# Tuning a nanobody against an acyl-CoA thioesterase

The starting design was a 116-residue nanobody that sat against a gammaproteobacterial acyl-CoA thioesterase, mainly through its CDR2 and CDR3 loops. All structures and binding outcomes here were computed, and none was measured.

Target sequence: MLHRSFDEARCQLNGKDEHMNALGGVHGGVIFSLADIAFAMACNAGDAPYTGLQADIRYMSGAKDRVLIATATKVGSSKKFAHYEVLITDGLNNRVALFTSTCYRLAP

Starting nanobody: QLQLVESGGGLVQAGGSMRLSCAASGTIIGYIMGWHRQAPGKQRELVAKIFGGVTAYDDSVKGRFTISRDNTKNTVYLQMNSLKVEDTAVYYCAAQLYYNPRIKYWGQGTQVTVSS

The predicted pose of the binder on its target:
Amino acid sequence: MLHRSFDEARCQLNGKDEHMNALGGVHGGVIFSLADIAFAMACNAGDAPYTGLQADIRYMSGAKDRVLIATATKVGSSKKFAHYEVLITDGLNNRVALFTSTCYRLAP
Amino acid sequence: QLQLVESGGGLVQAGGSMRLSCAASGTIIGYIMGWHRQAPGKQRELVAKIFGGVTAYDDSVKGRFTISRDNTKNTVYLQMNSLKVEDTAVYYCAAQLYYNPRIKYWGQGTQVTVSS
Repeated sequence: MLHRSFDEARCQLNGKDEHMNALGGVHGGVIFSLADIAFAMACNAGDAPYTGLQADIRYMSGAKDRVLIATATKVGSSKKFAHYEVLITDGLNNRVALFTSTCYRLAP
Repeated sequence: QLQLVESGGGLVQAGGSMRLSCAASGTIIGYIMGWHRQAPGKQRELVAKIFGGVTAYDDSVKGRFTISRDNTKNTVYLQMNSLKVEDTAVYYCAAQLYYNPRIKYWGQGTQVTVSS
């Protein structure tokens, strides 16, 4: 019997013209939003609700195509806190950004 | 307060296709919508989630299932292709408010049975 953990969430966004900045790259705000959505999906995958307490993003490189993939991974936890990294890559597997966040358990 | 009603389940042969619908009693905007499933004797597991243009899938269904939504009909869909016997389960729709995750609603479920 295979048990699945939601310590990871892999999310995809297909970029549109409204997601692009004036230089033809994906807006940093769009990248942040994708990362935050992936984080929320991962930390709320179980029965207990969690709310975000902190988010930080490091923009590393411009995306080379319009496909963005966010991979959220839990990197530590305690009874009330879970800590995530979200790696943003493009459709060519280039590393675009690294997002970190902590969520807080809203149940006992 | 948000009521979710699943429909579209039934019996289908392996390799076949089926589309599930989840009708919400109010706006689904602001909710992370999802499909979960529970096979007999197993824990309920996530199948897919959608919020805005962002989707996520369990590895076991990626490439075969597609989640989508229609905000004007307050409806979420699960298109299931290339169905396998192991996809047999009760499928549940879920809605969780993005900015207040204490608010979460479930549907009553719809049975999907895949025969060989």

Residues are numbered sequentially along each chain, not by an antibody scheme. CDR2 lay along the target strand carrying C11 and Q12 and reached the helix bearing L34, I37 and M41. CDR3 met the same helix and extended to target loop residues P49 and L106. Each mutant was built on and compared with the best design so far, called the template.

## Mutant 1: A to M at position 56, I to L at position 103

In CDR2, A56 only grazed target R10, C11 and M41, while I103 in CDR3 had no steady contact. With both mutations, binding was likely to be better, and this became the template.

M56 packed against target A9, C11 and M41, plausibly filling space that alanine left empty. L103 made no lasting contact, though neither mutation was tested alone.

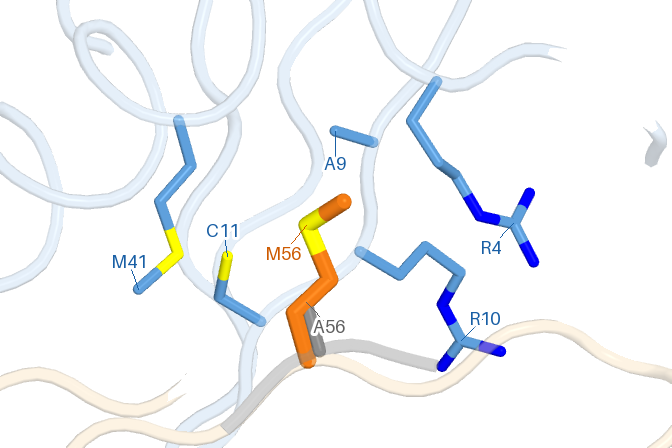
A to M at position 56 near target A9, C11 and M41, with the old side chain gray, the new one orange and target residues blue. Dashes in these pictures mark polar contacts in a single prediction; the text follows the consensus of the predictions, so the two can differ.

## Mutant 2: G to D at position 30, T to Y at position 55

G30 in CDR1 had no regular partner, and T55 in CDR2 shared a backbone-to-backbone hydrogen bond with target Q12. The takeaway was that predicted binding improved, so both mutations were carried forward.

Y55 kept the backbone bond, packed against target Q12 and added hydrogen bonds to Q12 and N14. D30 stayed unengaged, and binder D58 lost a salt bridge to target R4. Tyrosine's reach and polar tip may explain the pair's advantage.

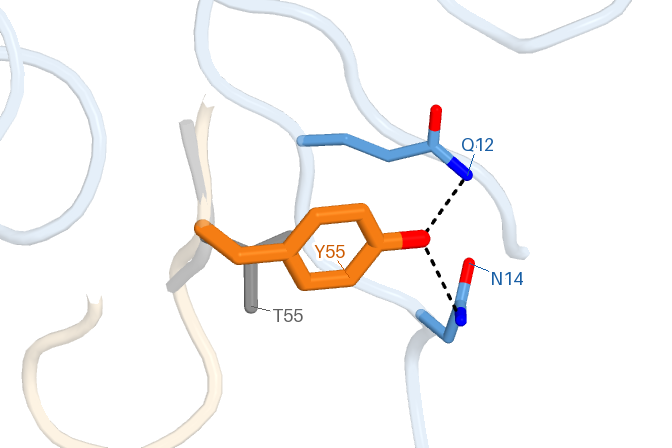
T to Y at position 55, with target Q12 and N14.

## Mutant 3: P to G at position 101

P101 in CDR3 rested against target P49 and L106. Predicted affinity for the mutant went down.

G101 merely brushed target N44, P49, Y50 and L106. Removing the proline ring probably cost both nonpolar surface and loop stiffness.

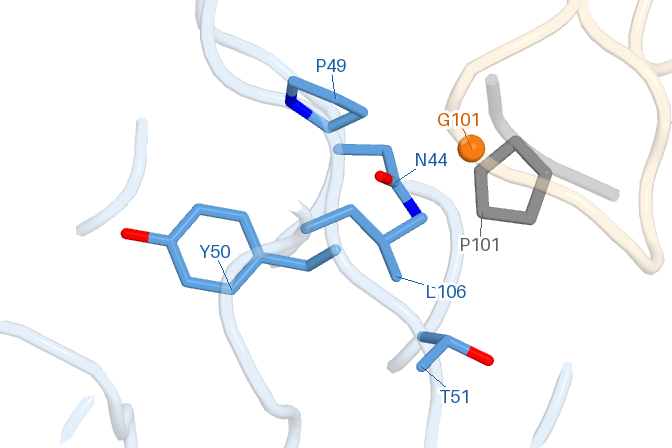
P to G at position 101, with target P49, Y50 and L106.

## Mutant 4: V to G at position 54, M to R at position 56

V54 in CDR2 nestled among target C11, L13, L34 and I37, while binder M56 covered target A9, C11 and M41. Given these mutations, the model expected greatly diminished binding.

No reliable bound arrangement emerged. Emptying one hydrophobic site and putting a charge into another could each have hurt.

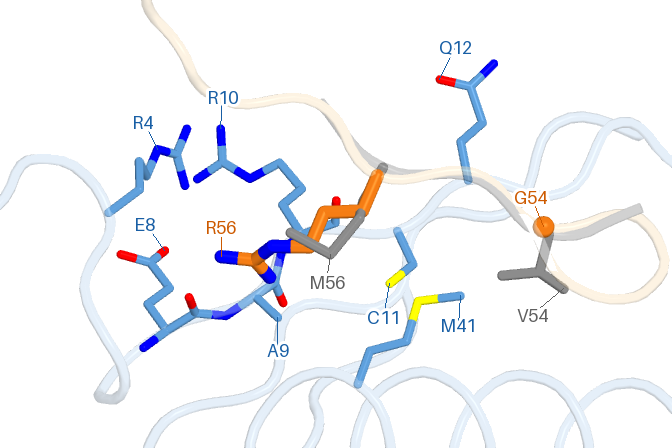
V to G at position 54 and M to R at position 56, laid onto the template's pose near target A9, C11 and M41.

## Mutant 5: F to L at position 51, D to E at position 58

Within CDR2, F51 leaned on target I37, and D58 had no steady partner. With these mutations, modelled binding persisted about unchanged, and the template stayed.

L51 still touched target I37, and E58 packed against target R4 and formed a salt bridge with it. Both conservative swaps may have been tolerated, or their effects may have cancelled.

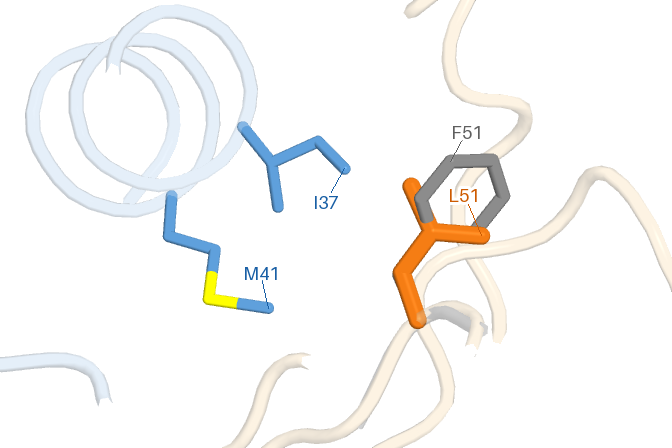
F to L at position 51, with target I37 and M41.

## Mutant 6: Q to H at position 96, Y to H at position 98

In CDR3, Q96 touched target N44, while Y98 hydrogen-bonded to target D36 and lay over I37 and A40. The prediction left this mutant binding far less tightly.

H96 still touched target N44. H98 kept the bond to target D36 and packed against D36 and I37, but no longer A40. Binder K104 gained a hydrogen bond to the backbone of target N44. A smaller, more polar ring may cover the helix poorly, but the contacts hardly explain so large a drop.

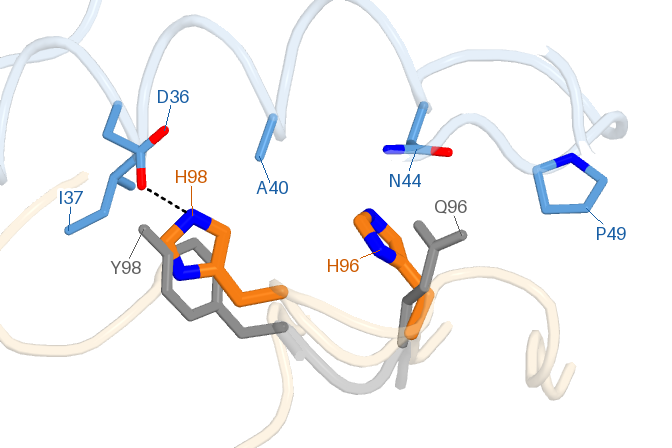
Q to H at position 96 and Y to H at position 98, with target D36, I37, A40 and N44.

## Mutant 7: Y to P at position 55

Binder Y55 held target Q12 through backbone and side chain, and also reached N14. With proline there, binding was likely to be much poorer.

P55 only skimmed target R10, C11 and Q12. Contacts shifted elsewhere too, with binder V54 losing target L13 and binder Y98 losing target I37. Proline has no backbone NH and fits strands badly, which probably disrupted the pairing.

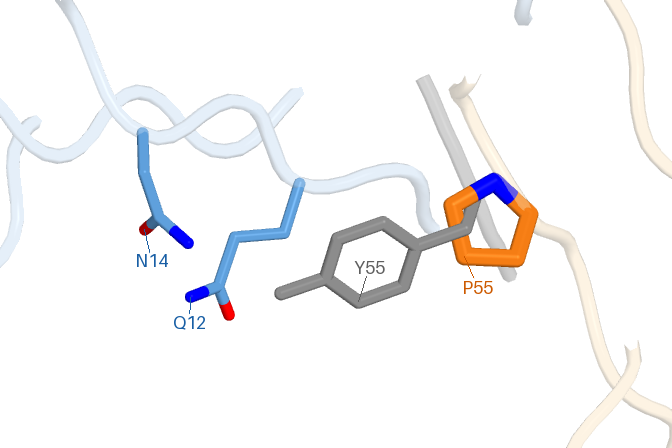
Y to P at position 55, with target Q12 and N14.

## Mutant 8: I to W at position 32

I32 in CDR1 sat against target M41. The computed verdict was that binding deteriorated sharply.

The mutant could not be placed on the target with confidence. Tryptophan was probably too bulky for the space beside the helix.

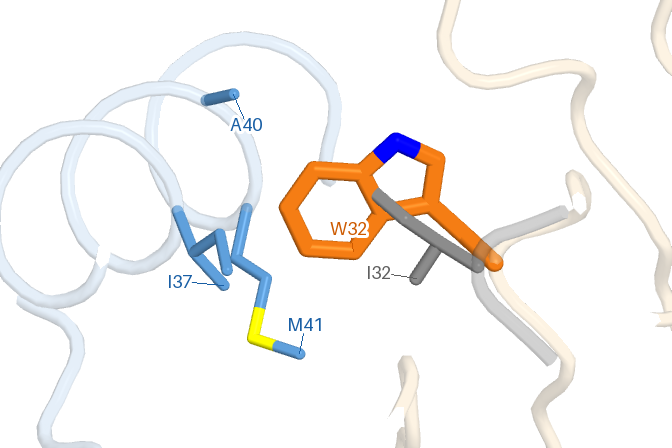
I to W at position 32, with target I37, A40 and M41.

## Mutant 9: G to M at position 52

G52 in CDR2 made no consistent contact with the target. Predicted affinity went up, and this mutant became the template.

M52 packed against target I37, joining binder F51, V54 and Y98 there. Its flexible, nonpolar side chain likely buried more of that hydrophobic patch.

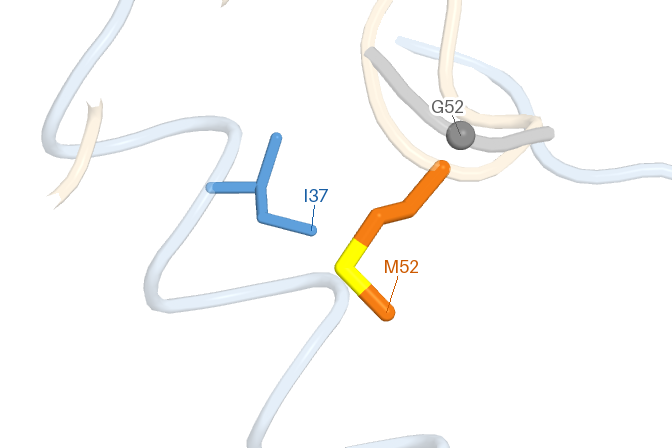
G to M at position 52, with target I37.

## Mutant 10: Y to N at position 98

Binder Y98 combined a hydrogen bond to target D36 with packing against I37 and A40. Given asparagine, the model expected severely diminished binding.

N98 found no stable partner. Binder V54 also lost target L13, and binder Y55 lost its bond to target N14. Asparagine seemed too short and polar to replace the ring.

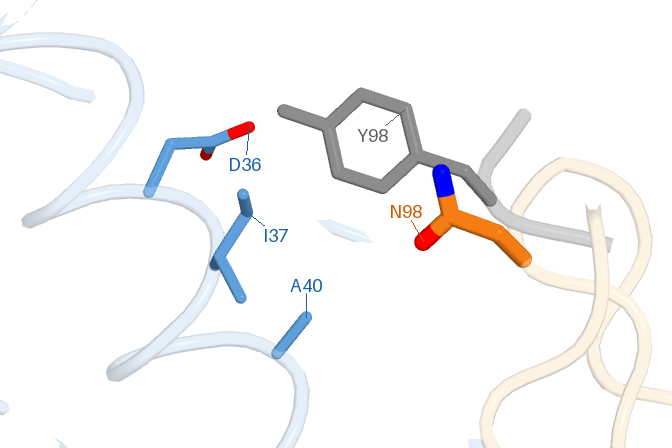
Y to N at position 98, with target D36, I37 and A40.

## Mutant 11: M to L at position 56, R to D at position 102

Binder M56 touched target A9, C11 and M41. R102 in CDR3 lay against target P49 and L106 and hydrogen-bonded to the L106 backbone. With both mutations applied, the hold on the target was predicted to weaken.

L56 kept target C11 and M41 but missed A9. D102 retained only packing against target L106, and binder P101 lost target P49. Shorter reach at either position could be responsible.

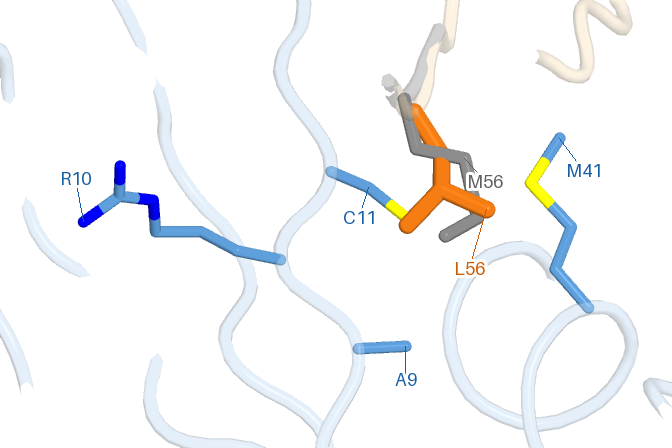
M to L at position 56, with target A9, C11 and M41.

## Mutant 12: Y to T at position 55, R to T at position 102

Binder Y55 engaged target Q12 and N14, while binder R102 engaged target P49 and L106. As modelled, the two threonines left the nanobody binding less tightly.

T55 kept only the backbone bond to target Q12. T102 preserved the packing but lost the hydrogen bond to target L106. Missing hydrogen bonds at either site may have mattered.

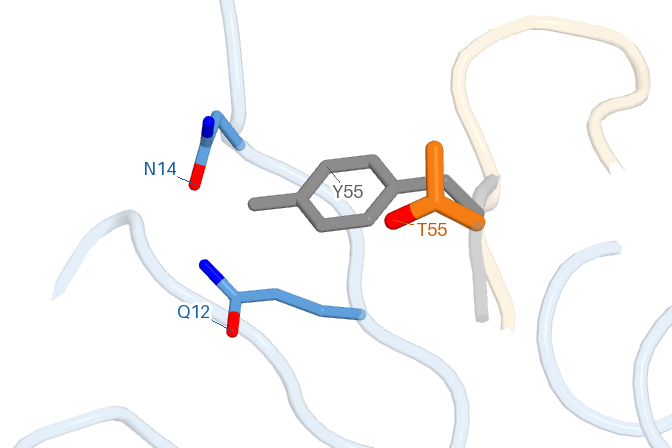
Y to T at position 55, with target Q12 and N14.

## Mutant 13: V to I at position 54, Y to H at position 55

Binder V54 sat among target C11, L13, L34 and I37, and its neighbor Y55 bonded to target Q12 and N14. With these mutations, binding was expected to be far poorer.

I54 touched the same four residues. H55 kept the backbone bond and packing with target Q12 but lost tyrosine's other hydrogen bonds. Contacts gained elsewhere, including binder L46 and M56 against target F6, did not compensate. The lost bonds, crowding at position 54, or both may have been to blame.

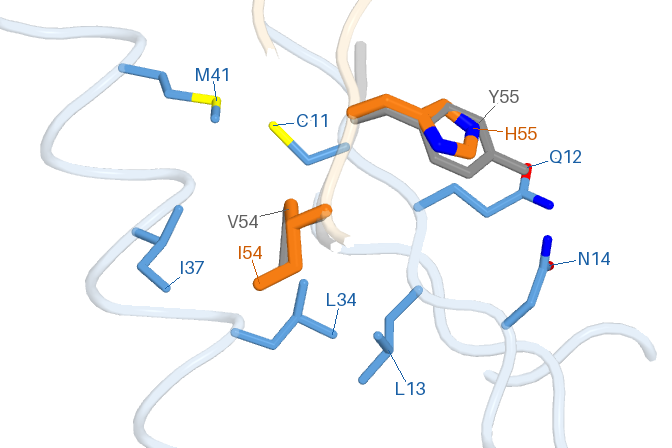
V to I at position 54 and Y to H at position 55, with target C11, Q12, L13, N14, L34 and I37.

## Mutant 14: V to M at position 54, Y to N at position 98

Binder V54 occupied the pocket between the target's strand and helix, and binder Y98 met target D36, I37 and A40. The upshot was a steep deterioration in predicted binding.

No dependable complex was obtained. Asparagine at position 98 had already been very costly alone, so this says little about methionine at position 54.

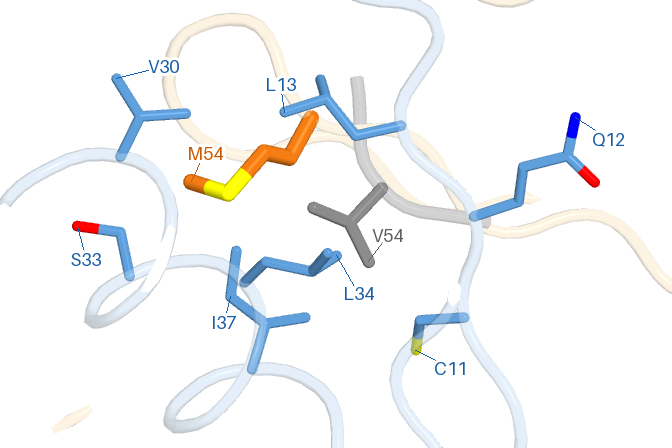
V to M at position 54, with target C11, L13, L34 and I37.

## Mutant 15: K to Y at position 49, Y to T at position 55

K49 in CDR2 lay against target M41 and hydrogen-bonded to its backbone, while binder Y55 held target Q12 and N14. Predicted affinity fell.

Y49 packed against target M41 and A45 and bonded to the N44 backbone instead. T55 again kept only its backbone bond. The new helix contacts apparently did not offset the losses along the strand, though Y49 was never tested alone.

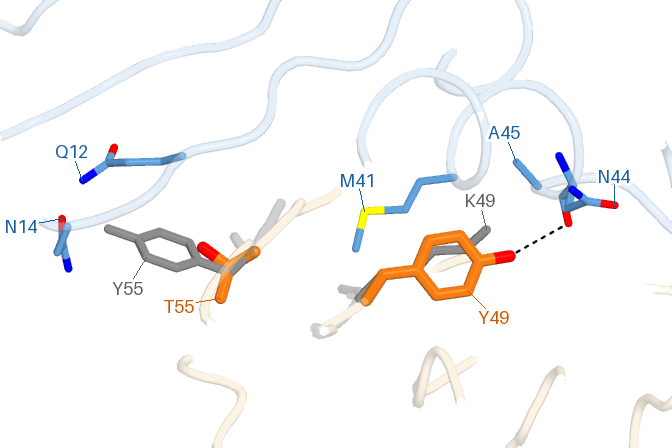
K to Y at position 49 and Y to T at position 55, with target Q12, N14, M41, N44 and A45.

## Mutant 16: Y to L at position 55, Q to K at position 96

Binder Y55 bonded to target Q12 and N14, and binder Q96 both touched and hydrogen-bonded to target N44. For this pair, the model expected much diminished binding.

L55 retained just the backbone bond, K96 bonded to the backbones of target N44 and G46, and binder V54 lost target L13. Leucine's lack of a polar tip may have contributed, as may the lost packing at position 96.

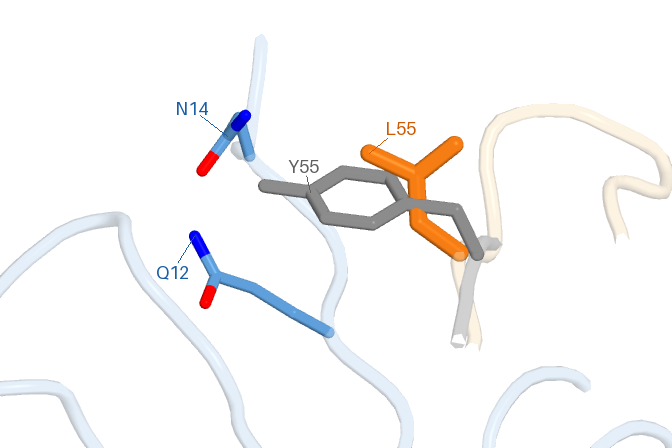
Y to L at position 55, with target Q12 and N14.

## Mutant 17: Y to P at position 55, R to D at position 102

Binder Y55 gripped the target strand at Q12 and N14, and binder R102 rested on target P49 and L106. Once both were replaced, binding was predicted to weaken drastically.

The model settled on no convincing arrangement. That fits the damage proline did alone, and leaves aspartate's share unknown.

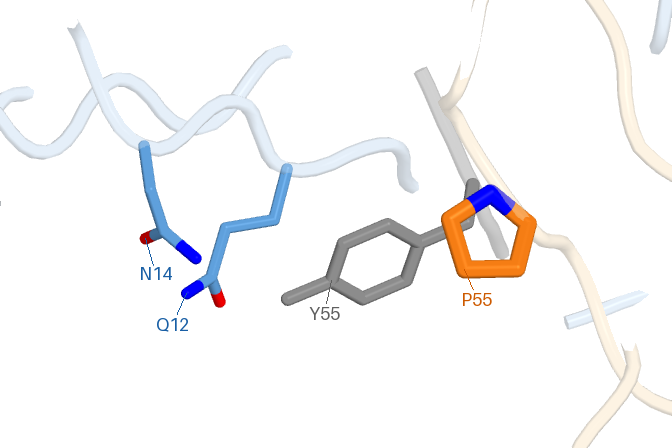
Y to P at position 55, with target Q12 and N14.

## The best design

Mutant 9 ranked highest, with predicted binding far better than the start and a confidently modelled interface. It carried G to D at position 30, G to M at 52, T to Y at 55, A to M at 56 and I to L at 103.

Final nanobody: QLQLVESGGGLVQAGGSMRLSCAASGTIIDYIMGWHRQAPGKQRELVAKIFMGVYMYDDSVKGRFTISRDNTKNTVYLQMNSLKVEDTAVYYCAAQLYYNPRLKYWGQGTQVTVSS

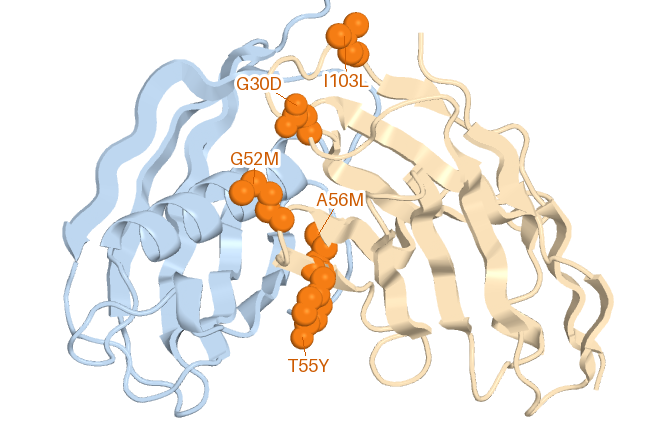
The final complex, with the target pale blue, the binder pale orange and side chains that differ from the start as orange spheres.

## What this target wants from a binder

The predictions favor a CDR2 that pairs with the target strand and covers the hydrophobic surface beside it. On the binder, that means tyrosine at 55 to bond with target Q12 and N14, compact valine at 54, and long nonpolar methionines at 52 and 56. Position 51 appeared to accept phenylalanine or leucine, while I32 and K49 covered target M41.

In CDR3, they favor tyrosine at 98, spanning target D36, I37 and A40, and proline at 101 against target P49 and L106. Binder Q96 and R102 each supplied packing and a hydrogen bond, although they, like positions 49, 51, 54 and 56, were only changed in pairs.

The predictions argue against proline at binder position 55, bulky tryptophan at 32, glycine at 101 and a short polar residue at 98. More tentatively, they discourage resizing V54 or placing a charge at 56.